The target is a stress-response A/B barrel domain-containing protein from Desulfovibrionaceae; the sequence may be one domain of it.

Target sequence: MLKHIVWWTLKDEAEGATGAENGRKMLEMLRGLEGRIPSLRSIDVSMEFLGSTTEPCQIILLSTHDDAEGLKAYAEHPEHMKCVEFIKKIVASRKAIDFIV

Starting binder, a nanobody, with both chains numbered sequentially rather than by an antibody scheme: QVQLQESGGGLVQPGGSLRLSCAASGRIFDLLIGSWFRQAPGKEREFVATANFSRGITFYADSVQGRFTVSRDNAKNTVYLQMNSLKPEDTAVYYCAIIVLLLSGEREWYWGQGTQVTVSS

The two are predicted to dock like this:
């Protein structure tokens, strides 16, 4: 099982909207992928962080895949690519960790 | 150990209707998502429709939007696909695919064996 973790910070303003408004749109777009991409075994997306958080982060994604091929199939899926096109316009920073369990 | 029983397929004339059923049984804590995929001969399996039951949202492929509806019977862990205004292009094997929360706490995909839908005059 492969776990894919990505966290972002957002531009203060982009695409005619605030970072908070864009973050909510991004949240709904990413959550909407669940059940539409077989290689996306599970997905959790949040904008709600506890005070114990140490990293600069405004949105976090945790997804699971069978293996690296599953992650690749997800990454290249047309519906995911639509998400990526919007995300590129609104993101200030992105970090990712991929690990096997 | 979850099993799916699919039913409702068959032969129908263009413009007709069918309702597919997908009944889930086994060690299920909750049925989270019900999805339908289809595969025509010589083609790759394609997405048709999905419903996220906890969030109350649905998605449909463009080719079926407005003609197909996904629903469920909460009491029976059963997902439905209502197919109206059927066209010859809808001919395929239809697969139910569900995401369940197992009693173990894990989320898992389960796939039905497929049911044939044939739209022919």
């Amino acid at each position: 099982m492969l776990k894919h973790i990505v966290w972002w910070t957002l531009k203060d303003e982009a695409e005619g909207a605030t970072g908070a408004e864009n973050g909510r749109k991004m949240l709904e777009m990413l959550r909407g992928l669940e059940g539409r991409i077989p290689s996306l075994r599970s997905i959790d997306v949040s904008m709600e962080f506890l005070g114990s958080t140490t990293e600069p982060c405004q949105i976090i994604l945790l997804s699971t895949h069978d293996d690296a091929e599953g992650l690749k199939a997800y990454a290249e899926h047309p519906e995911h690519m639509k998400c990526v096109e919007f995300i590129k316009k609104i993101v200030a920073s992105r970090k990712a960790i991929d690990f096997i369990v | 150990q979850v099993q799916l029983q699919e039913s409702g397929g068959g032969l129908v004339q263009p413009g007709g209707s069918l309702r597919l059923s997908c009944a889930a049984s086994g060690r299920i804590f909750d049925l989270l998502i019900g999805s339908w995929f289809r595969q025509a001969p010589g083609k790759e399996r394609e997405f048709v429709a999905t419903a996220n039951f906890s969030r109350g949202i649905t998605f449909y492929a463009d080719s079926v939007q407005g003609r197909f509806t996904v629903s469920r019977d909460n009491a029976k862990n059963t997902v439905y696909l209502q197919m109206n205004s059927l066209k010859p292009e809808d001919t395929a094997v239809y697969y139910c695919a569900i995401i369940v929360l197992l009693l173990s706490g894990e989320r898992e995909w389960y796939w039905g064996q497929g049911t044939q839908v044939t739209v022919s005059s």

Every structure and every outcome described here is a model's prediction, and none has been measured in an experiment.

### Step 1: G to A at position 34, F to Y at position 53

With G to A at position 34 and F to Y at position 53, the predicted hold of the binder on the target loosens. The starting design remains the current lead.

G34 sits in the binder's CDR1 and F53 in its CDR2. Neither has a lasting contact with the target in the starting design, so there is no direct contact for either substitution to break. The first adds a methyl group, and the second adds a hydroxyl to an aromatic ring. The model does not settle the altered binder on the target with confidence, so new contacts cannot be read, and the old ones do not explain the result.

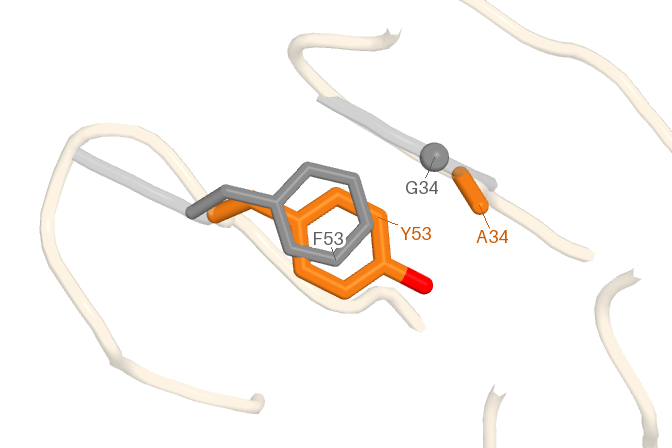
Close-up of G to A at position 34 and F to Y at position 53, with the old side chains gray and the new ones orange; target residues would be blue, but none is close enough to be drawn. Here and below, any dashes link polar atoms that lie close in one sampled model; the discussion ignores those that don't recur across predictions.

### Step 2: T to V at position 50, F to W at position 59

Per the computation, T to V at position 50 together with F to W at position 59 appears to compromise binding. The current lead is still the starting design.

Both residues belong to CDR2, and both touch the target before the change. T50 lies against the target's R36, while F59 rests on G32 and R36. Valine is close to threonine in size but lacks its hydroxyl; tryptophan keeps the aromatic character of phenylalanine but is bulkier. One likely reason for the loss is that the larger ring fits less well beside G32 and R36. The new placement is uncertain, and the pair cannot be separated, so neither substitution can be blamed alone.

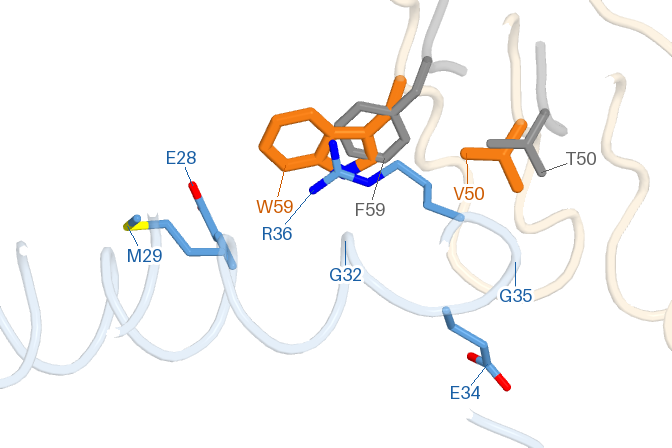
Close-up of T to V at position 50 and F to W at position 59, with target residues E28, M29, G32, E34, G35 and R36.

### Step 3: I to P at position 33, I to F at position 99

For the binder carrying I to P at position 33 and I to F at position 99, the predicted association with the target is strongly disfavored relative to the current lead. The starting design stays in place.

I33, in CDR1, rests on the target's loop residues E34 and G35. I99, in CDR3, makes only light contact with the same two. All the side chains involved, old and new, are nonpolar, so a change in polarity is not the issue. Shape is a more plausible cause: proline is compact and rigid, and phenylalanine is larger than isoleucine. The model gives no reliable placement for this variant, so how the loop contacts change remains unknown.

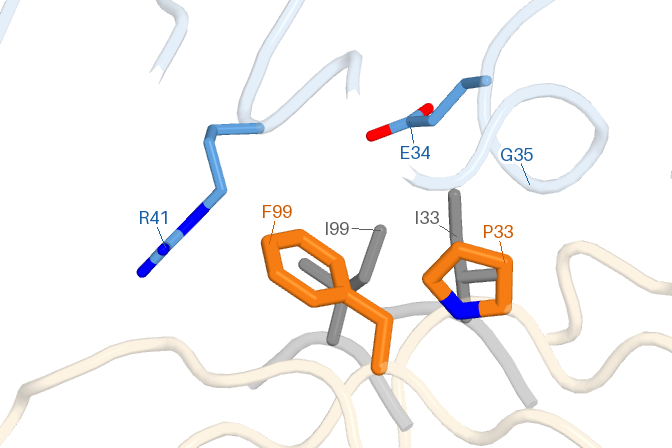
Close-up of I to P at position 33 and I to F at position 99, with target residues E34, G35 and R41.

### Step 4: T to N at position 50, N to K at position 52

T to N at position 50 and N to K at position 52 appear detrimental to predicted binding when made together. The starting design is kept as the current lead.

Both positions are in CDR2. T50 lies against the target's R36, and N52 only grazes E34. Asparagine is still polar and uncharged, but it is larger than threonine. Lysine brings a positive charge, which could suit the acidic E34 but not the nearby basic residues R31 and R36. That mixed electrostatic setting may be why the added charge brings no predicted benefit. The variant's position on the target is too uncertain to show which effect matters.

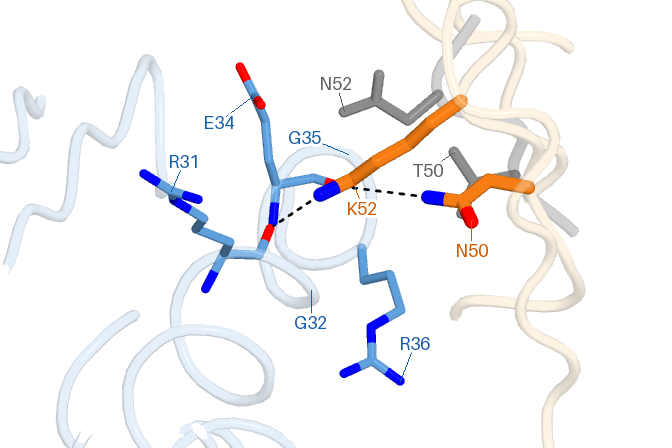
Close-up of T to N at position 50 and N to K at position 52, with target residues R31, G32, E34, G35 and R36.

### Step 5: L to G at position 31, W to R at position 109

If we introduce L to G at position 31 and W to R at position 109, what we will see is much looser predicted binding. The starting design continues as the current lead.

L31 is in CDR1 and has no lasting contact with the target. W109, in CDR3, is much more involved: its broad aromatic side chain covers the target's G35, P38 and R41. Arginine is long but has no aromatic ring, and it places a positive charge near R41, which is also positive. Losing the aromatic surface is a reasonable explanation, though the simultaneous loss of the leucine side chain may contribute. No trustworthy pose is available for the altered binder.

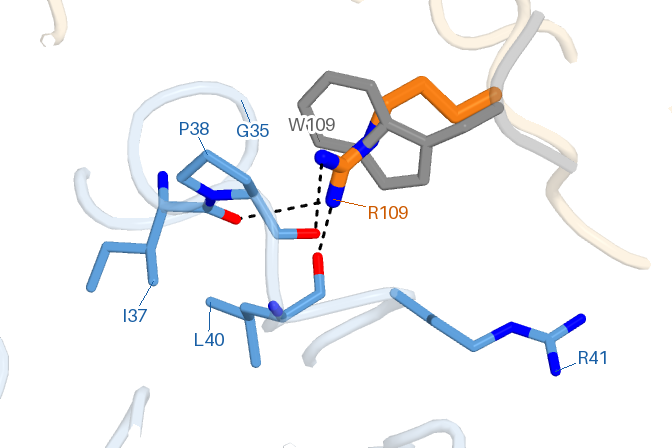
Close-up of W to R at position 109, with target residues G35, I37, P38, L40 and R41.

### Step 6: G to A at position 34, W to R at position 109

With G to A at position 34 and W to R at position 109, the predicted hold of the binder on the target loosens greatly. The current lead does not change.

The CDR3 substitution is the one from step 5, now with a different partner. G34 in CDR1 has no lasting target contact, whereas W109 covers G35, P38 and R41. Both pairs containing arginine at 109 fare far worse than the lead, which fits the idea that the aromatic surface matters here. It is not proof, because arginine at 109 has not been tried alone. Once more, the model is unsure where the variant sits.

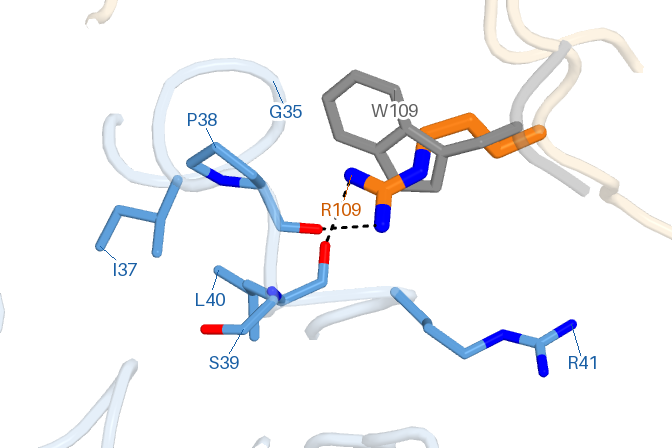
Close-up of W to R at position 109, with target residues G35, I37, P38, S39, L40 and R41.

### Step 7: T to H at position 50, I to K at position 99

Per the computation, T to H at position 50 together with I to K at position 99 appears to compromise binding severely. The starting design is still the one to build on.

T50 in CDR2 lies against the target's R36, and I99 in CDR3 lightly touches E34 and G35. Histidine is bulkier than threonine. Lysine replaces a nonpolar side chain with a charged one; its charge is opposite to that of E34, yet the pair gains nothing in the prediction. A likely cost is placing a charge where a nonpolar side chain had been. The model cannot place this variant firmly, so no new pairing with E34 can be claimed.

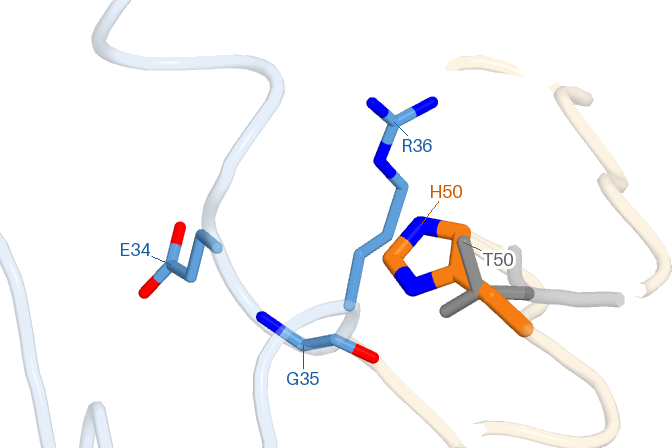
Close-up of T to H at position 50, with target residues E34, G35 and R36.

### Step 8: F to S at position 29, D to S at position 30

For the binder carrying F to S at position 29 and D to S at position 30, the predicted association with the target is strongly favored over the current lead. This variant becomes the new lead, and both serines are carried forward.

Both residues sit in CDR1, and neither has a lasting contact with the target before or after the change. The first substitution swaps a large nonpolar side chain for a small polar one; the second removes a negative charge. The contacts at these positions therefore do not explain the improvement. An indirect effect on the binder is possible, but nothing here demonstrates it, and the two serines cannot be credited separately.

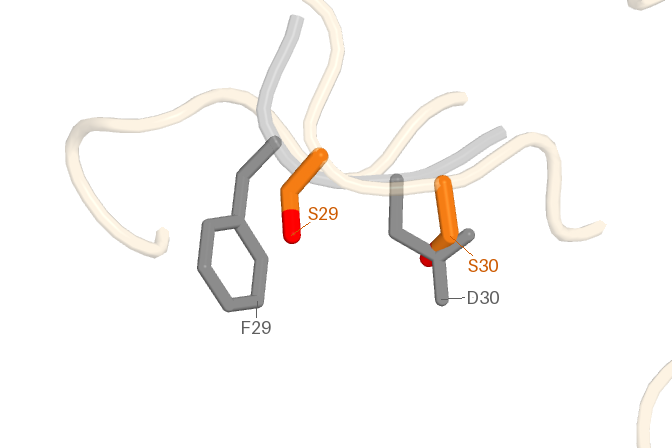
Close-up of F to S at position 29 and D to S at position 30, with no target residue close enough to be drawn.

### Step 9: G to A at position 34, I to S at position 57

G to A at position 34 and I to S at position 57 appear beneficial to predicted binding as a pair. They join the two serines from step 8 in a new current lead.

Position 34 is in CDR1 and position 57 in CDR2. Neither makes a lasting target contact in the old lead or the new one. Elsewhere, a salt bridge between the binder's E108 and the target's R41 disappears, which would ordinarily count against the change. The listed contacts thus leave the gain unexplained. Alanine at 34 also appeared in steps 1 and 6, both losses, so its effect may depend on its partner or on the rest of the binder.

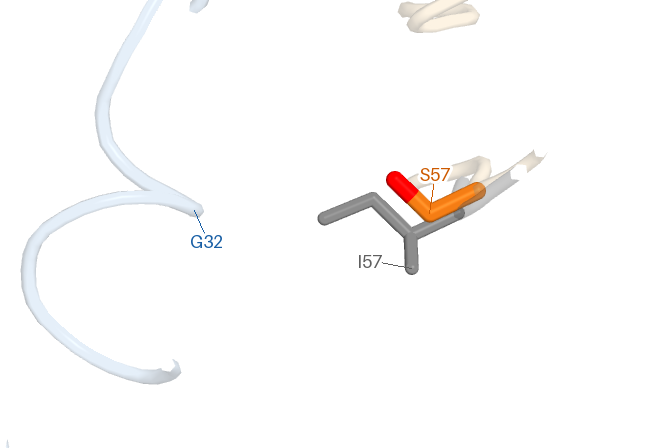
Close-up of I to S at position 57, with target residue G32.

### Step 10: F to Y at position 59, R to E at position 107

If we introduce F to Y at position 59 and R to E at position 107, what we will see is much looser predicted binding. The lead from step 9 stays.

F59 in CDR2 rests on the target's G32 and R36. R107 in CDR3 forms salt bridges with E34 and D44 and also lies against S42. Glutamate reverses the charge at 107, so attraction to two acidic target residues would become repulsion. That is the clearest likely reason for the loss. Tyrosine at 59 keeps the ring but adds a polar hydroxyl, and its share of the effect is unknown. The variant has no dependable pose.

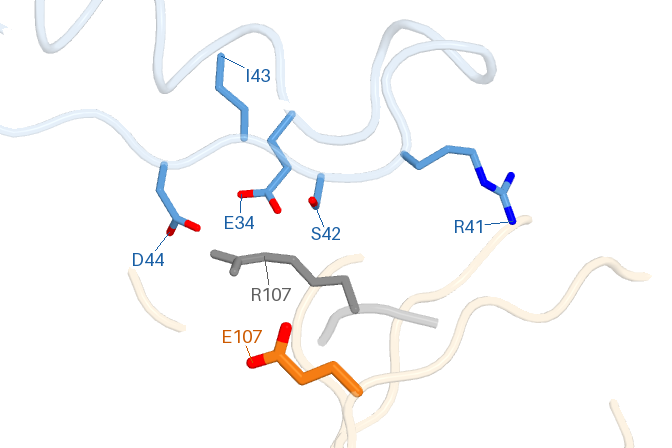
Close-up of R to E at position 107, laid onto the earlier design's pose, with target residues E34, R41, S42, I43 and D44.

### Step 11: N to I at position 52, F to L at position 59

With N to I at position 52 and F to L at position 59, the predicted hold of the binder on the target loosens greatly. The step 9 design remains the current lead.

These are both CDR2 positions. N52 makes slight contact with E34, while F59 rests on G32 and R36. Isoleucine replaces a polar side chain with a nonpolar one beside an acidic residue. Leucine stays nonpolar but gives up the aromatic ring, which may be what F59 contributes against R36. The two changes arrive together, and the model's placement is not firm enough to divide the loss between them.

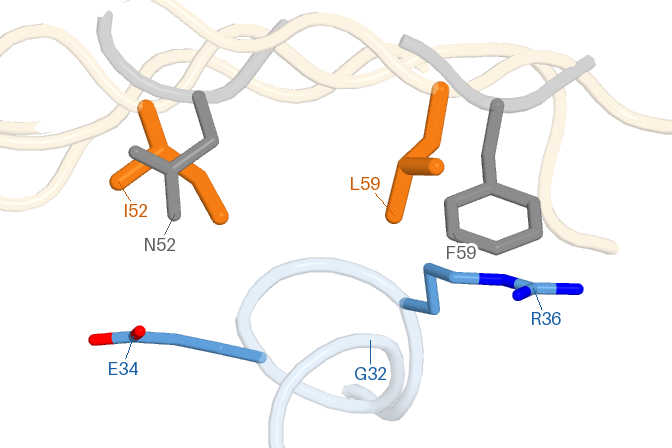
Close-up of N to I at position 52 and F to L at position 59, with target residues G32, E34 and R36.

### Step 12: R to T at position 107, W to D at position 109

Per the computation, R to T at position 107 together with W to D at position 109 appears to compromise binding severely. The current lead is retained.

Both residues are in CDR3. In the lead, R107 forms salt bridges with E34 and D44 and touches S42. W109 covers G35, I37, P38 and R41, and its side chain hydrogen-bonds to the backbone of R41. Threonine has no charge to offer the two acids, and aspartate has no aromatic surface. The likely reason is the loss of both features at once, although the variant's own contacts cannot be read reliably.

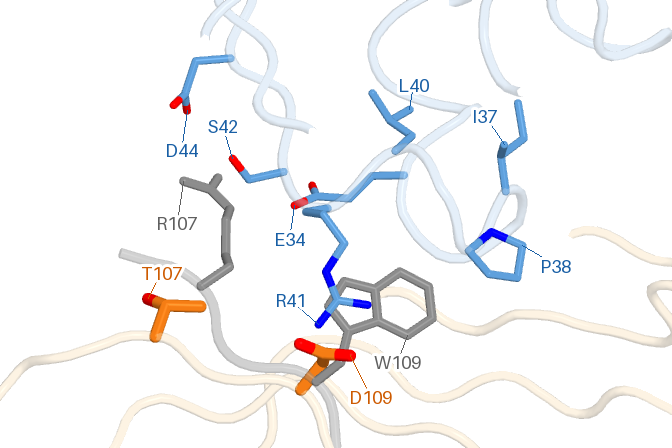
Close-up of R to T at position 107 and W to D at position 109, laid onto the earlier design's pose, with target residues E34, I37, P38, L40, R41, S42 and D44.

### Step 13: I to Y at position 33, R to H at position 107

For the binder carrying I to Y at position 33 and R to H at position 107, the predicted association with the target is strongly disfavored relative to the current lead. Nothing is carried forward.

I33 in CDR1 rests on E34 and G35; R107 in CDR3 pairs with E34 and D44 and touches S42. Tyrosine is larger than isoleucine and carries a hydroxyl. Histidine is shorter than arginine and mostly uncharged at neutral pH, so weaker pairing with the two acids is a plausible cause. With no secure pose, the contribution of tyrosine stays open.

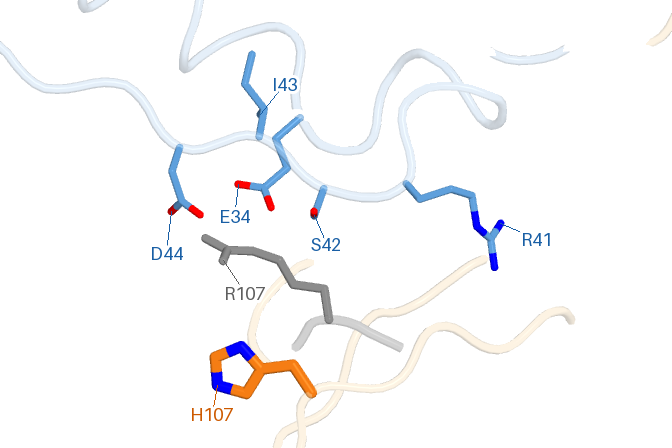
Close-up of R to H at position 107, laid onto the earlier design's pose, with target residues E34, R41, S42, I43 and D44.

### Step 14: I to W at position 33, I to K at position 99

I to W at position 33 and I to K at position 99 appear strongly detrimental to predicted binding. The lead from step 9 holds its place.

I33 in CDR1 rests on E34 and G35, and I99 in CDR3 touches them lightly. Tryptophan is much bulkier than isoleucine, and lysine introduces a charge. Crowding at 33 is a reasonable inference, since the side chain there already lies against the target. Lysine at 99 also belonged to the losing pair in step 7, but it has never been tested by itself. The variant's fit on the target is unresolved.

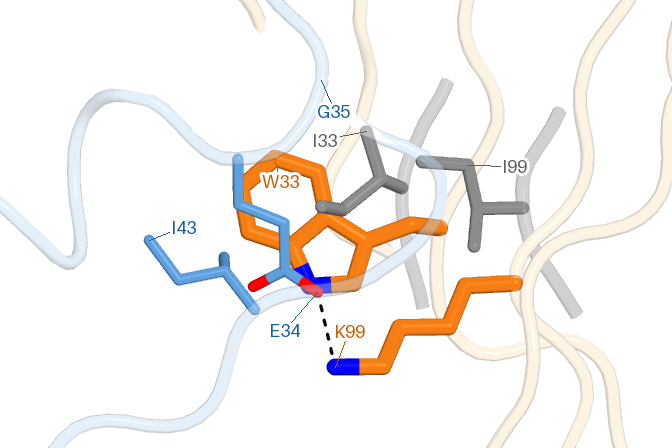
Close-up of I to W at position 33 and I to K at position 99, with target residues E34, G35 and I43.

### Step 15: S to I at position 35, F to D at position 59

If we introduce S to I at position 35 and F to D at position 59, what we will see is much looser predicted binding. The current lead is unchanged.

S35 in CDR1 uses its side chain to hydrogen-bond to the backbone of the target's G35. F59 in CDR2 rests on G32 and R36. Isoleucine's side chain cannot make a hydrogen bond, so that link must be lost. Aspartate could attract R36 by charge, but it removes the aromatic surface. The missing hydrogen bond is one likely cause among two, and the uncertain placement does not help to rank them.

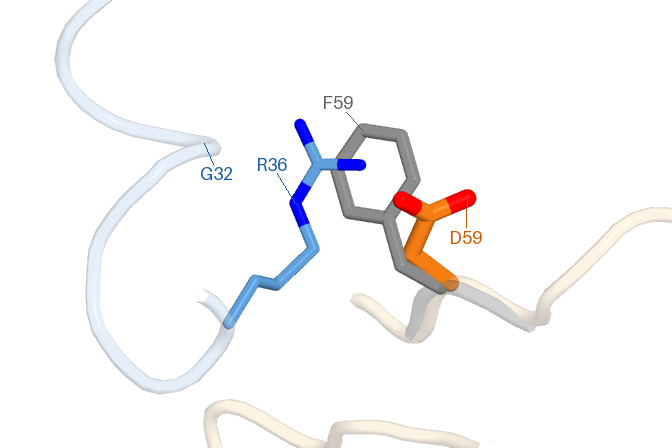
Close-up of F to D at position 59, laid onto the earlier design's pose, with target residues G32 and R36.

### Step 16: S to Q at position 35, R to Y at position 55

With S to Q at position 35 and R to Y at position 55, the predicted hold of the binder on the target loosens greatly. The step 9 design is kept.

S35 in CDR1 hydrogen-bonds to the backbone of G35. R55 in CDR2 lies against the target's R31 and hydrogen-bonds to its backbone, despite the like charges of the two side chains. Glutamine and tyrosine can both form hydrogen bonds, so that ability alone does not seem to be enough. Their different sizes may prevent them from replacing the original contacts, but the model offers no clear pose to check this.

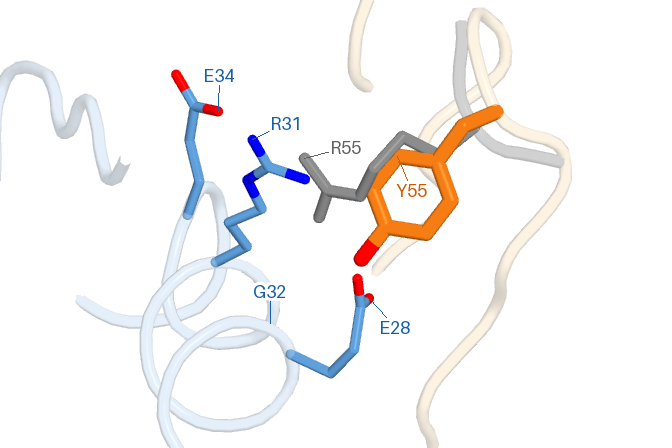
Close-up of R to Y at position 55, laid onto the earlier design's pose, with target residues E28, R31, G32 and E34.

### The best design and what this target wants

The overall best by prediction is the step 9 design: the starting binder with F to S at position 29, D to S at position 30, G to A at position 34 and I to S at position 57. Confidence in its modelled interface is moderate.

Final binder sequence: QVQLQESGGGLVQPGGSLRLSCAASGRISSLLIASWFRQAPGKEREFVATANFSRGSTFYADSVQGRFTVSRDNAKNTVYLQMNSLKPEDTAVYYCAIIVLLLSGEREWYWGQGTQVTVSS

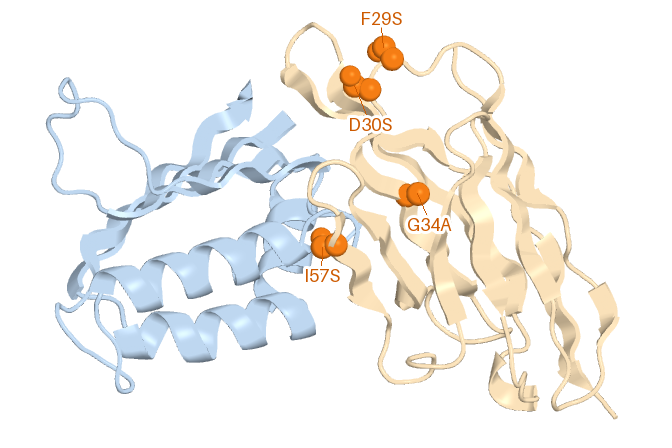
The whole final complex, with the target pale blue, the binder pale orange and the side chains that differ from the start shown as orange spheres.

The predictions favor a binder that covers the target from R31 to D44. In CDR3, they favor a positively charged arginine at 107, facing E34 and D44, and a broad aromatic tryptophan at 109, over G35, I37, P38 and R41. Glutamate, threonine and histidine at 107, and arginine and aspartate at 109, all appear in losing pairs.

In CDR1, isoleucine at 33 suits E34 and G35 better than the proline, tyrosine or tryptophan pairs did, and a small hydroxyl-bearing serine at 35 serves the backbone of G35. In CDR2, the predictions favor keeping threonine at 50, arginine at 55 and phenylalanine at 59. Framework residues F37, F47 and W111 add nonpolar contacts around R36 and P38, but no substitution tested them.

Avoid giving up the charge at 107 or the aromatic surface at 109, and be wary of bulk at 33. These lessons stay tentative, because every substitution came with a partner. The gains came at positions without lasting target contacts, so such positions are worth exploring while the contact residues are held fixed, even when the contacts cannot say why a change helps.